# Reading the interface between a minibinder and an aspartyl protease

The target is an aspartyl protease from the TACK group, possibly a single domain of it: MVRCMGFAKAKFKVVGDKGSLEGTAIADTGSLMSVIDEILVDKLGLKYTGRALELTTLSGEEITSNEALINAFEVEGERLVSERVAICKLPNNVKEKLRAMGAHEQVIIGVITLEAAGLTVNPLKGRLEKVGWLTL

The starting design is a 91-residue minibinder: GRMTLSELLMIMRRIVREYAREHPGDARRVVGLWVAFARAVQRDSSFNEEVPLEEAREFARSFSELLRAGRIDEAEDALESYRRARERRRQ

Predicted complex (target, then binder):
Amino acid sequence: MVRCMGFAKAKFKVVGDKGSLEGTAIADTGSLMSVIDEILVDKLGLKYTGRALELTTLSGEEITSNEALINAFEVEGERLVSERVAICKLPNNVKEKLRAMGAHEQVIIGVITLEAAGLTVNPLKGRLEKVGWLTL
Amino acid sequence: GRMTLSELLMIMRRIVREYAREHPGDARRVVGLWVAFARAVQRDSSFNEEVPLEEAREFARSFSELLRAGRIDEAEDALESYRRARERRRQ
């Protein structure tokens, strides 16, 4: 039996000190933290917190990453300020999968970000659903 | 055995989402409890930290049973007690 994927595409905006980036990213409920490719750090002016993190990819590969703080992370219009994300060099095979799904190669939205934004993945439809959530 | 904090967080997320789906009027509060706990773990840089399996299972079971009984205040207290017990052991 094929399991339902915990993926959905979501419109996003990442705002740093030097600029912002908008696009459509994969929301992945198998990832606790949102992940941003390290190539974007200098471009957007993202700030490392000084903490190292280890991530496990969908293929089971462990990747060392560094935590960063971003000024604002918007997901489907829900704005989260001072969101913590994991920065790493995303492997080429991960980028290829993201591109094949029609998503941005450098941003993955994690489940903490989704829940804080009041969103959830509908695994049967592959879509985000709002849960009537206030961001106060 | 042992489990990681990330595994515990995912178990608790399933519990909370099931409750929120069945009780949408409480969804903001119970999902908020999960977010606050996940944020506290996030601050420690310890998602891969291992915790005693029996203690984590008992906490998750108690949390789930209290939510199913509609005893959200007590579920919140259980979560806070688990968090504080962890902090004491880490000192």

The target site has a hydrophobic patch of Leu32, Met33, Val111 and Ile112, the acidic Glu83 and Glu115, and a strand running from Arg51 to Glu54. The binder meets it with helix 1, helix 2 and the loop that follows.

All structures and binding outcomes here are computed rather than measured. Each candidate adds mutations to the current lead, which is initially the starting design.

## The hydrophobic patch and Glu83

Q: Would ordering M10I+R39E give me a better binder than I have now?

A: No, it is predicted to be far worse. In the lead, binder Met10 rests against target Gly30, Leu32 and Val111, while binder Arg39 forms a salt bridge with target Glu83. The candidate has no reliable modelled pose. Placing an acid opposite Glu83 is a plausible cause, though the branched isoleucine may also fit poorly.

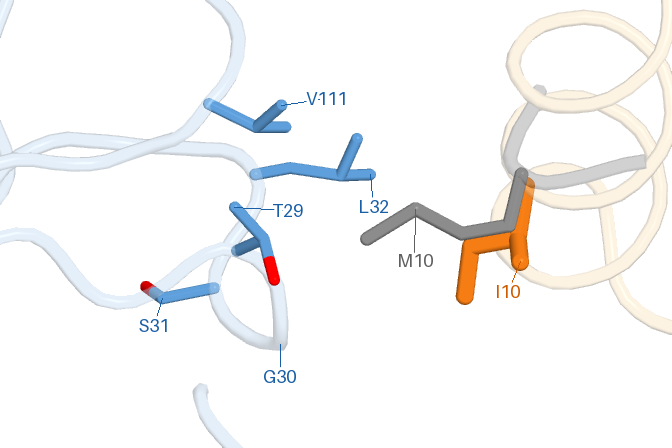
M10I laid onto the earlier pose near target Gly30, Leu32 and Val111, with the old side chain gray, the new one orange and target residues blue. Each close-up shows one of several predicted models, with close polar atoms joined by dashes; the text goes by what most predictions agree on, which may be fewer bonds.

Q: How is binding expected to change with S6T+F47L?

A: Predicted binding improves, and this becomes the current lead. Binder Ser6 only grazes target Leu32, whereas threonine, with its extra methyl group, packs against it. Binder Leu47 keeps the phenylalanine's contacts with target Leu32 and Met33 but gives up Ile112, which binder Gln42 now touches. In the binder's loop, Ser46 gains a hydrogen bond to the target's Ala52 backbone, and Asn48 meets target Leu53. Either mutation could be responsible.

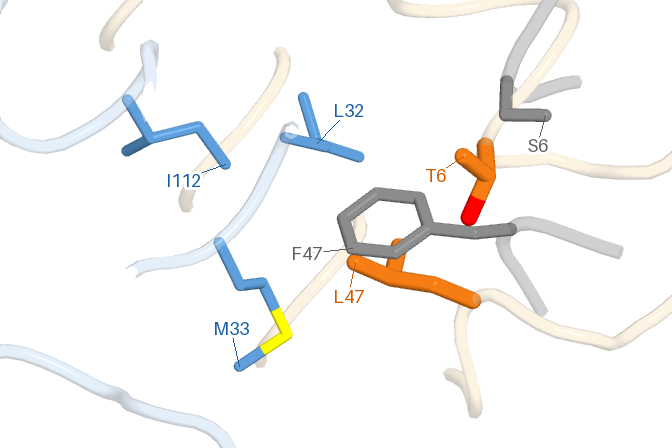
S6T and F47L beside target Leu32, Met33 and Ile112.

Q: If the current lead acquires T6R+R39K, which way does binding move?

A: Downward, most likely. Binder Arg6 still touches target Leu32, and binder Lys39 keeps the bridge to target Glu83 while adding contact with Ile112. Binder Ser46 loses its hydrogen bond, but the contacts offer no clear explanation for the drop.

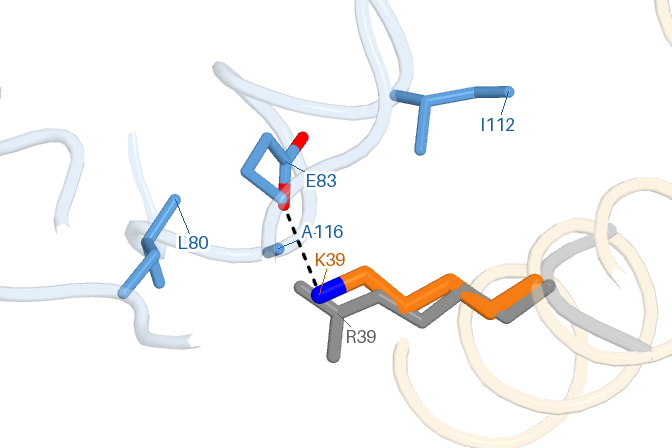
R39K among target Leu80, Glu83, Ile112 and Ala116.

## Around Glu115

Q: Assuming W34H+R43M were built, would it beat the current lead?

A: Probably not; it is predicted to fall far short. The lead's Trp34 spans target Leu32, Ile112 and Glu115, and its Arg43 backbone hydrogen-bonds to target Arg51. No dependable pose emerges for the candidate. Since methionine could make the same backbone bond, the smaller, more polar histidine is the likelier culprit.

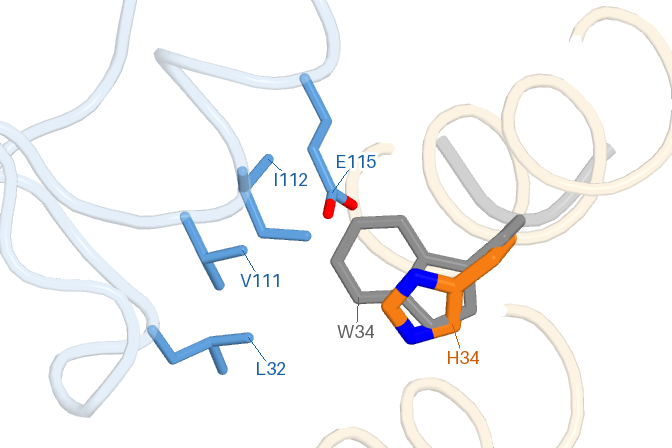
W34H with target Leu32, Val111, Ile112 and Glu115.

Q: Would R13G+R17S be a stronger or a weaker candidate?

A: Much weaker, the prediction suggests. Both binder arginines form salt bridges with target Glu115, and Arg13 also leans on target Val111. Glycine and serine offer neither the charge nor the reach, and glycine may loosen helix 1. The candidate cannot be placed on the target with confidence.

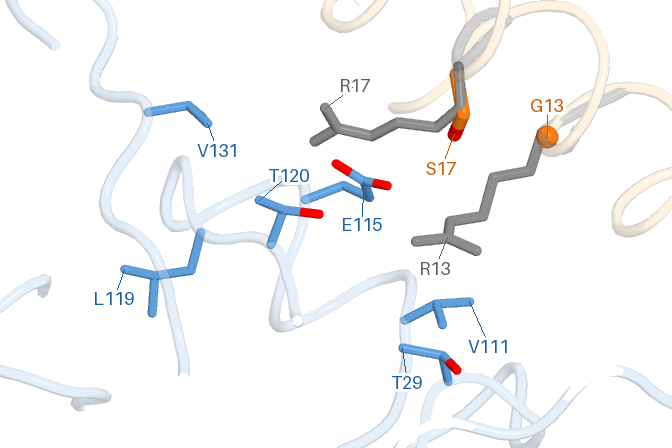
R13G and R17S laid onto the earlier pose near target Val111, Glu115 and Thr120.

## Along helix 2 and into the loop

Q: Would I get a better binder by ordering R39A+S46T?

A: No, the expected result is a far worse one. Binder Ala39 has no lasting target contact, so the bridge to target Glu83 is gone. Binder Thr46 touches target Arg51 in place of the serine's bond to Ala52. The missing charge pair probably matters, although its effect is not isolated.

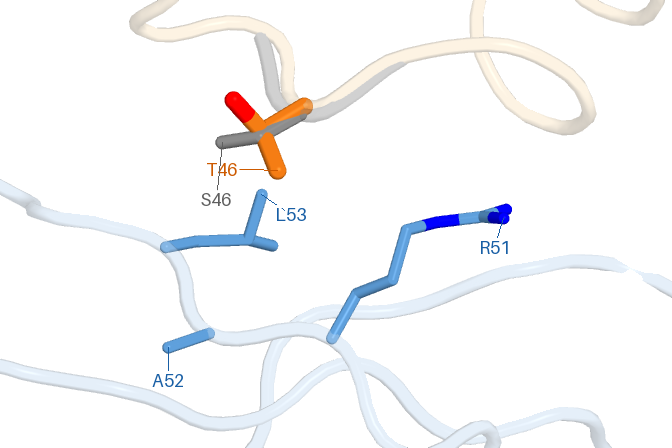
S46T beside target Arg51, Ala52 and Leu53.

Q: What is the binding outcome of V35I+S45R?

A: Predicted binding is severely impaired. Binder Val35 sits against target Glu115 and Ala116, but isoleucine retains only Glu115. Binder Ser45 brushes target Arg51, while arginine finds no stable partner, and the binder's Ser46 bond disappears. Extra bulk on the helix or a positive charge near Arg51 could outweigh a new contact between binder Met10 and target Val111.

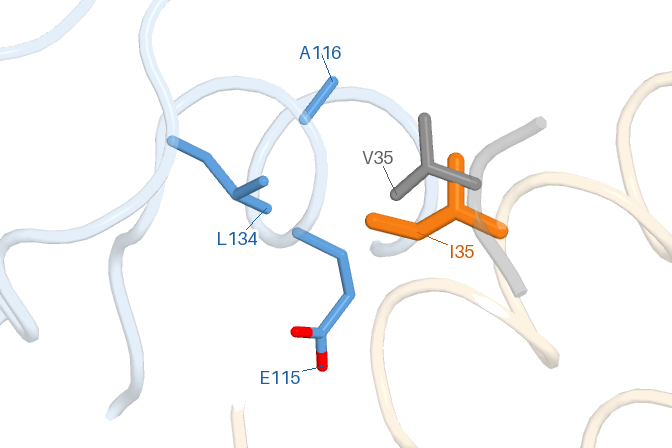
V35I near target Glu115, Ala116 and Leu134.

Q: Suppose the current lead takes on L9V+A38L: where does binding go?

A: Sharply downward, most likely. In the lead, binder Leu9 touches target Leu32, and binder Ala38 lies against target Ile112. With no trustworthy pose for the candidate, we can only infer that valine reaches too little or that leucine crowds a space suited to alanine.

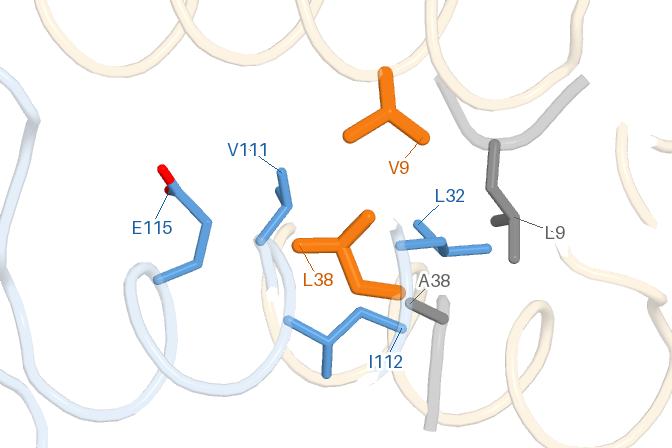
L9V and A38L with target Leu32, Val111, Ile112 and Glu115.

Q: If R28L+A38E were made, would it outperform the current lead?

A: Probably not; it ranks far lower in the prediction, and its pose is uncertain. The lead's Arg28 lies against target Trp133, a contact leucine may not reproduce. Glutamate at binder position 38 would bring both bulk and charge against the hydrophobic target Ile112, again suggesting a preference for something small there.

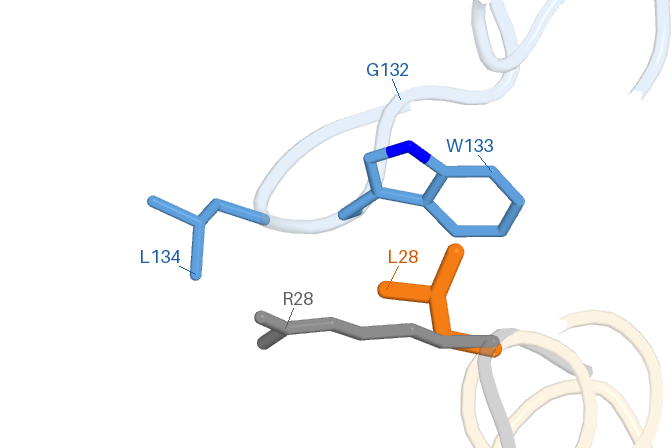
R28L laid onto the earlier pose beside target Gly132, Trp133 and Leu134.

Q: Does R39I+L47F make a stronger or a weaker candidate?

A: Far weaker, as modelled. Binder Ile39 loses the bridge to target Glu83, and binder Arg43 ends up near the like-charged target Arg84. The restored Phe47 regains target Ile112, while binder Gln42 trades that contact for a bond to the Arg84 backbone. The loop's links to target Ala52 and Leu53 also go, so both mutations may contribute.

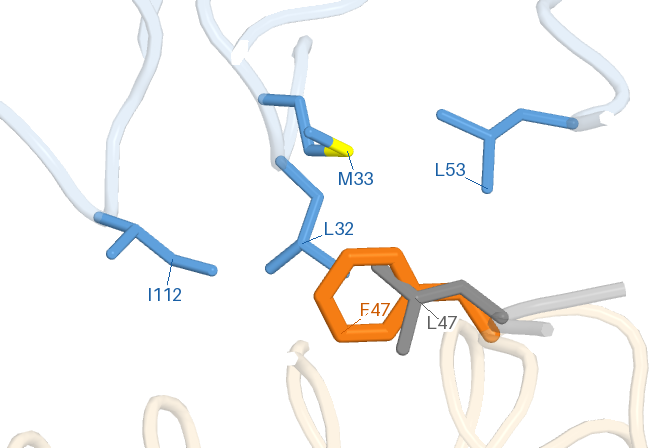
L47F among target Leu32, Met33, Leu53 and Ile112.

## The rim of the site

Q: Is R28Q+S45G a better binder to order than the current lead?

A: No, it is predicted to be about equivalent, so the lead stays. Binder Gln28 still lies against target Trp133, and binder Gly45 skims target Arg51 as serine does. The loop loses contacts with target Leu32, Ala52 and Leu53, while binder Trp34 gains target Val111. Neither replaced side chain appears essential, and nor does the binder's Ser46 hydrogen bond.

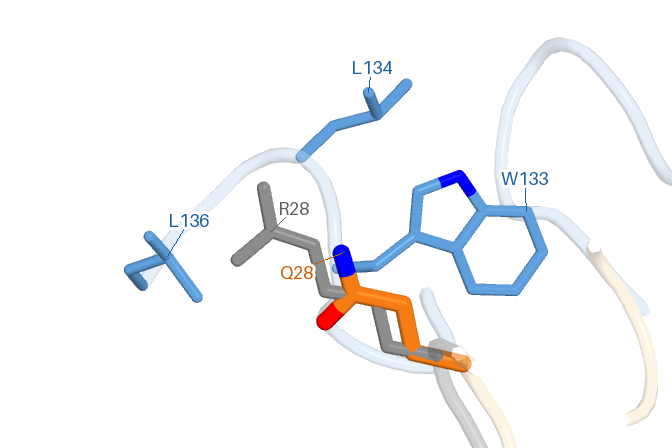
R28Q near target Trp133, Leu134 and Leu136.

Q: How does binding fare with Q42E+N48D?

A: It is heavily impaired in the prediction. The lead's Gln42 bonds through its backbone to target Arg51 and packs against Arg84 and Ile112. Glutamate instead touches target Met33 and sits near Glu67, where repulsion is likely. Binder Asp48 keeps contact with target Glu54 but loses the asparagine's bond to that residue's backbone and its packing on Leu53. Neutral amides seem to suit these acidic surroundings better.

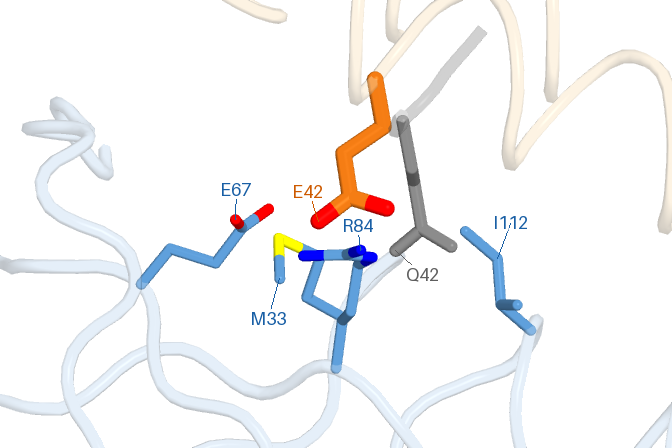
Q42E with target Met33, Glu67, Arg84 and Ile112.

## Helix 1, the loop and the surface around Leu32

Q: With M10L+R86L added to the current lead, which direction would binding take?

A: Downward, in all likelihood. Binder Leu10 keeps target Leu32 but loses Gly30, perhaps because it lacks methionine's flexible reach. The binder's Ser46 bond also goes. Binder position 86, on helix 4, makes no persistent target contact either way, though an indirect effect is possible.

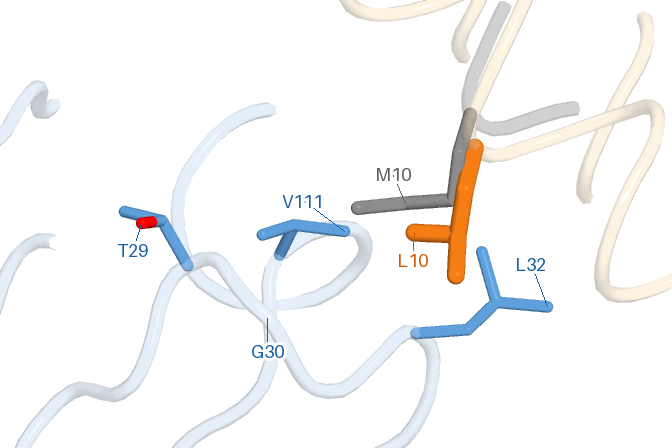
M10L beside target Thr29, Gly30, Leu32 and Val111.

Q: Once built, would R17P+N48L beat the current lead?

A: Probably not; it is expected to trail badly. Binder Pro17 gives up the salt bridge to target Glu115 and may distort helix 1. Binder Leu48 lies along target Ala52, Leu53 and Glu54, but its side chain cannot hydrogen-bond as asparagine does. Binder Gln42 also loses touch with target Ile112.

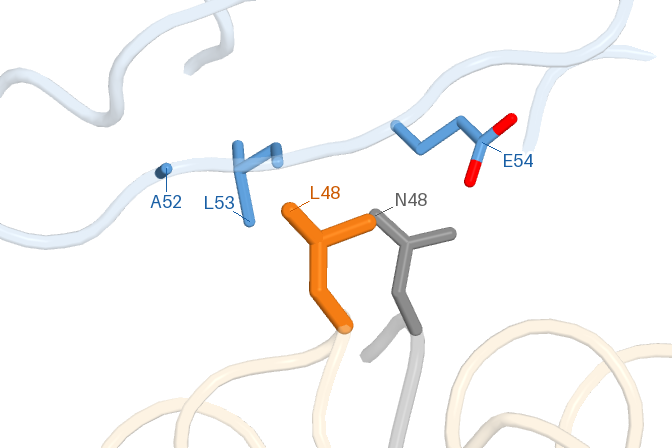
N48L along target Ala52, Leu53 and Glu54.

Q: Is L9F+L47Y a stronger or a weaker prospect?

A: Much weaker, by prediction. Binder Phe9 still meets target Leu32, and binder Tyr47 meets both Leu32 and Met33. Binder Met10 gains target Val111, but binder Gln42, Ser46 and Asn48 lose their respective contacts with target Ile112, Ala52 and Leu53. The larger rings may be displacing their neighbours.

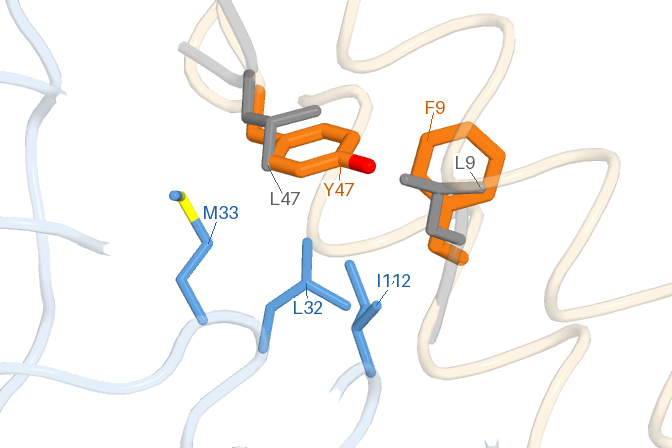
L9F and L47Y near target Leu32, Met33 and Ile112.

Q: Would ordering V31I+L47V give me a better binder?

A: Yes, it is predicted to be better, and it becomes the current lead. Binder Ile31 stays against target Glu115, while binder Val47 keeps target Leu32 and releases Met33. Binder Met10 and Trp34 both gain target Val111, although the Ser46 bond is lost. A smaller loop residue may let the helices settle onto the patch, but the added bulk at position 31 could also help.

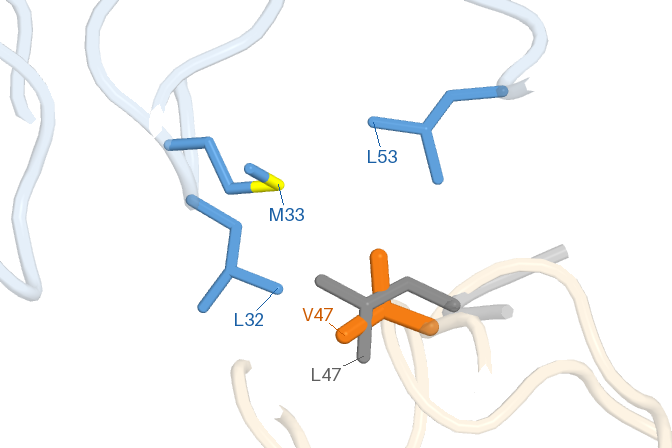
L47V beside target Leu32, Met33 and Leu53.

## The whole interface

The best design carries S6T+V31I+F47V relative to the start. It is predicted to bind far better than the starting design, with a confidently modelled interface.

Its sequence is: GRMTLTELLMIMRRIVREYAREHPGDARRVIGLWVAFARAVQRDSSVNEEVPLEEAREFARSFSELLRAGRIDEAEDALESYRRARERRRQ

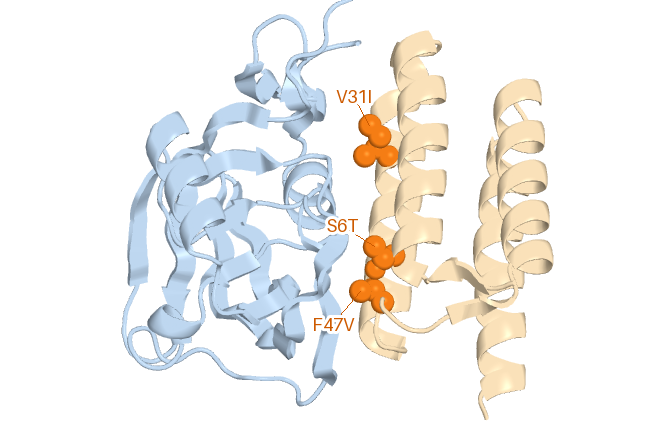
The final complex, with the target pale blue, the binder pale orange and the side chains of S6T+V31I+F47V as orange spheres.

What does this target want? Because the mutations come in pairs, preferences at single positions remain inferences. The predictions favor close nonpolar packing over target Leu32, Val111 and Ile112, supplied by the binder's Thr6, Leu9, flexible Met10, broad Trp34 and small Ala38, with a compact aliphatic residue at position 47. Binder Ile31 and Val35 extend that packing to target Glu115.

Around this patch, they favor arginines at binder positions 13 and 17 for target Glu115 and at 39 for target Glu83, with the binder's neutral Gln42 and Asn48 along the target strand. They disfavor removing those salt bridges, shrinking binder Trp34, or giving the binder acids at 42 and 48, bulk at 38, aromatic rings at 9 and 47, or helix breakers in helix 1.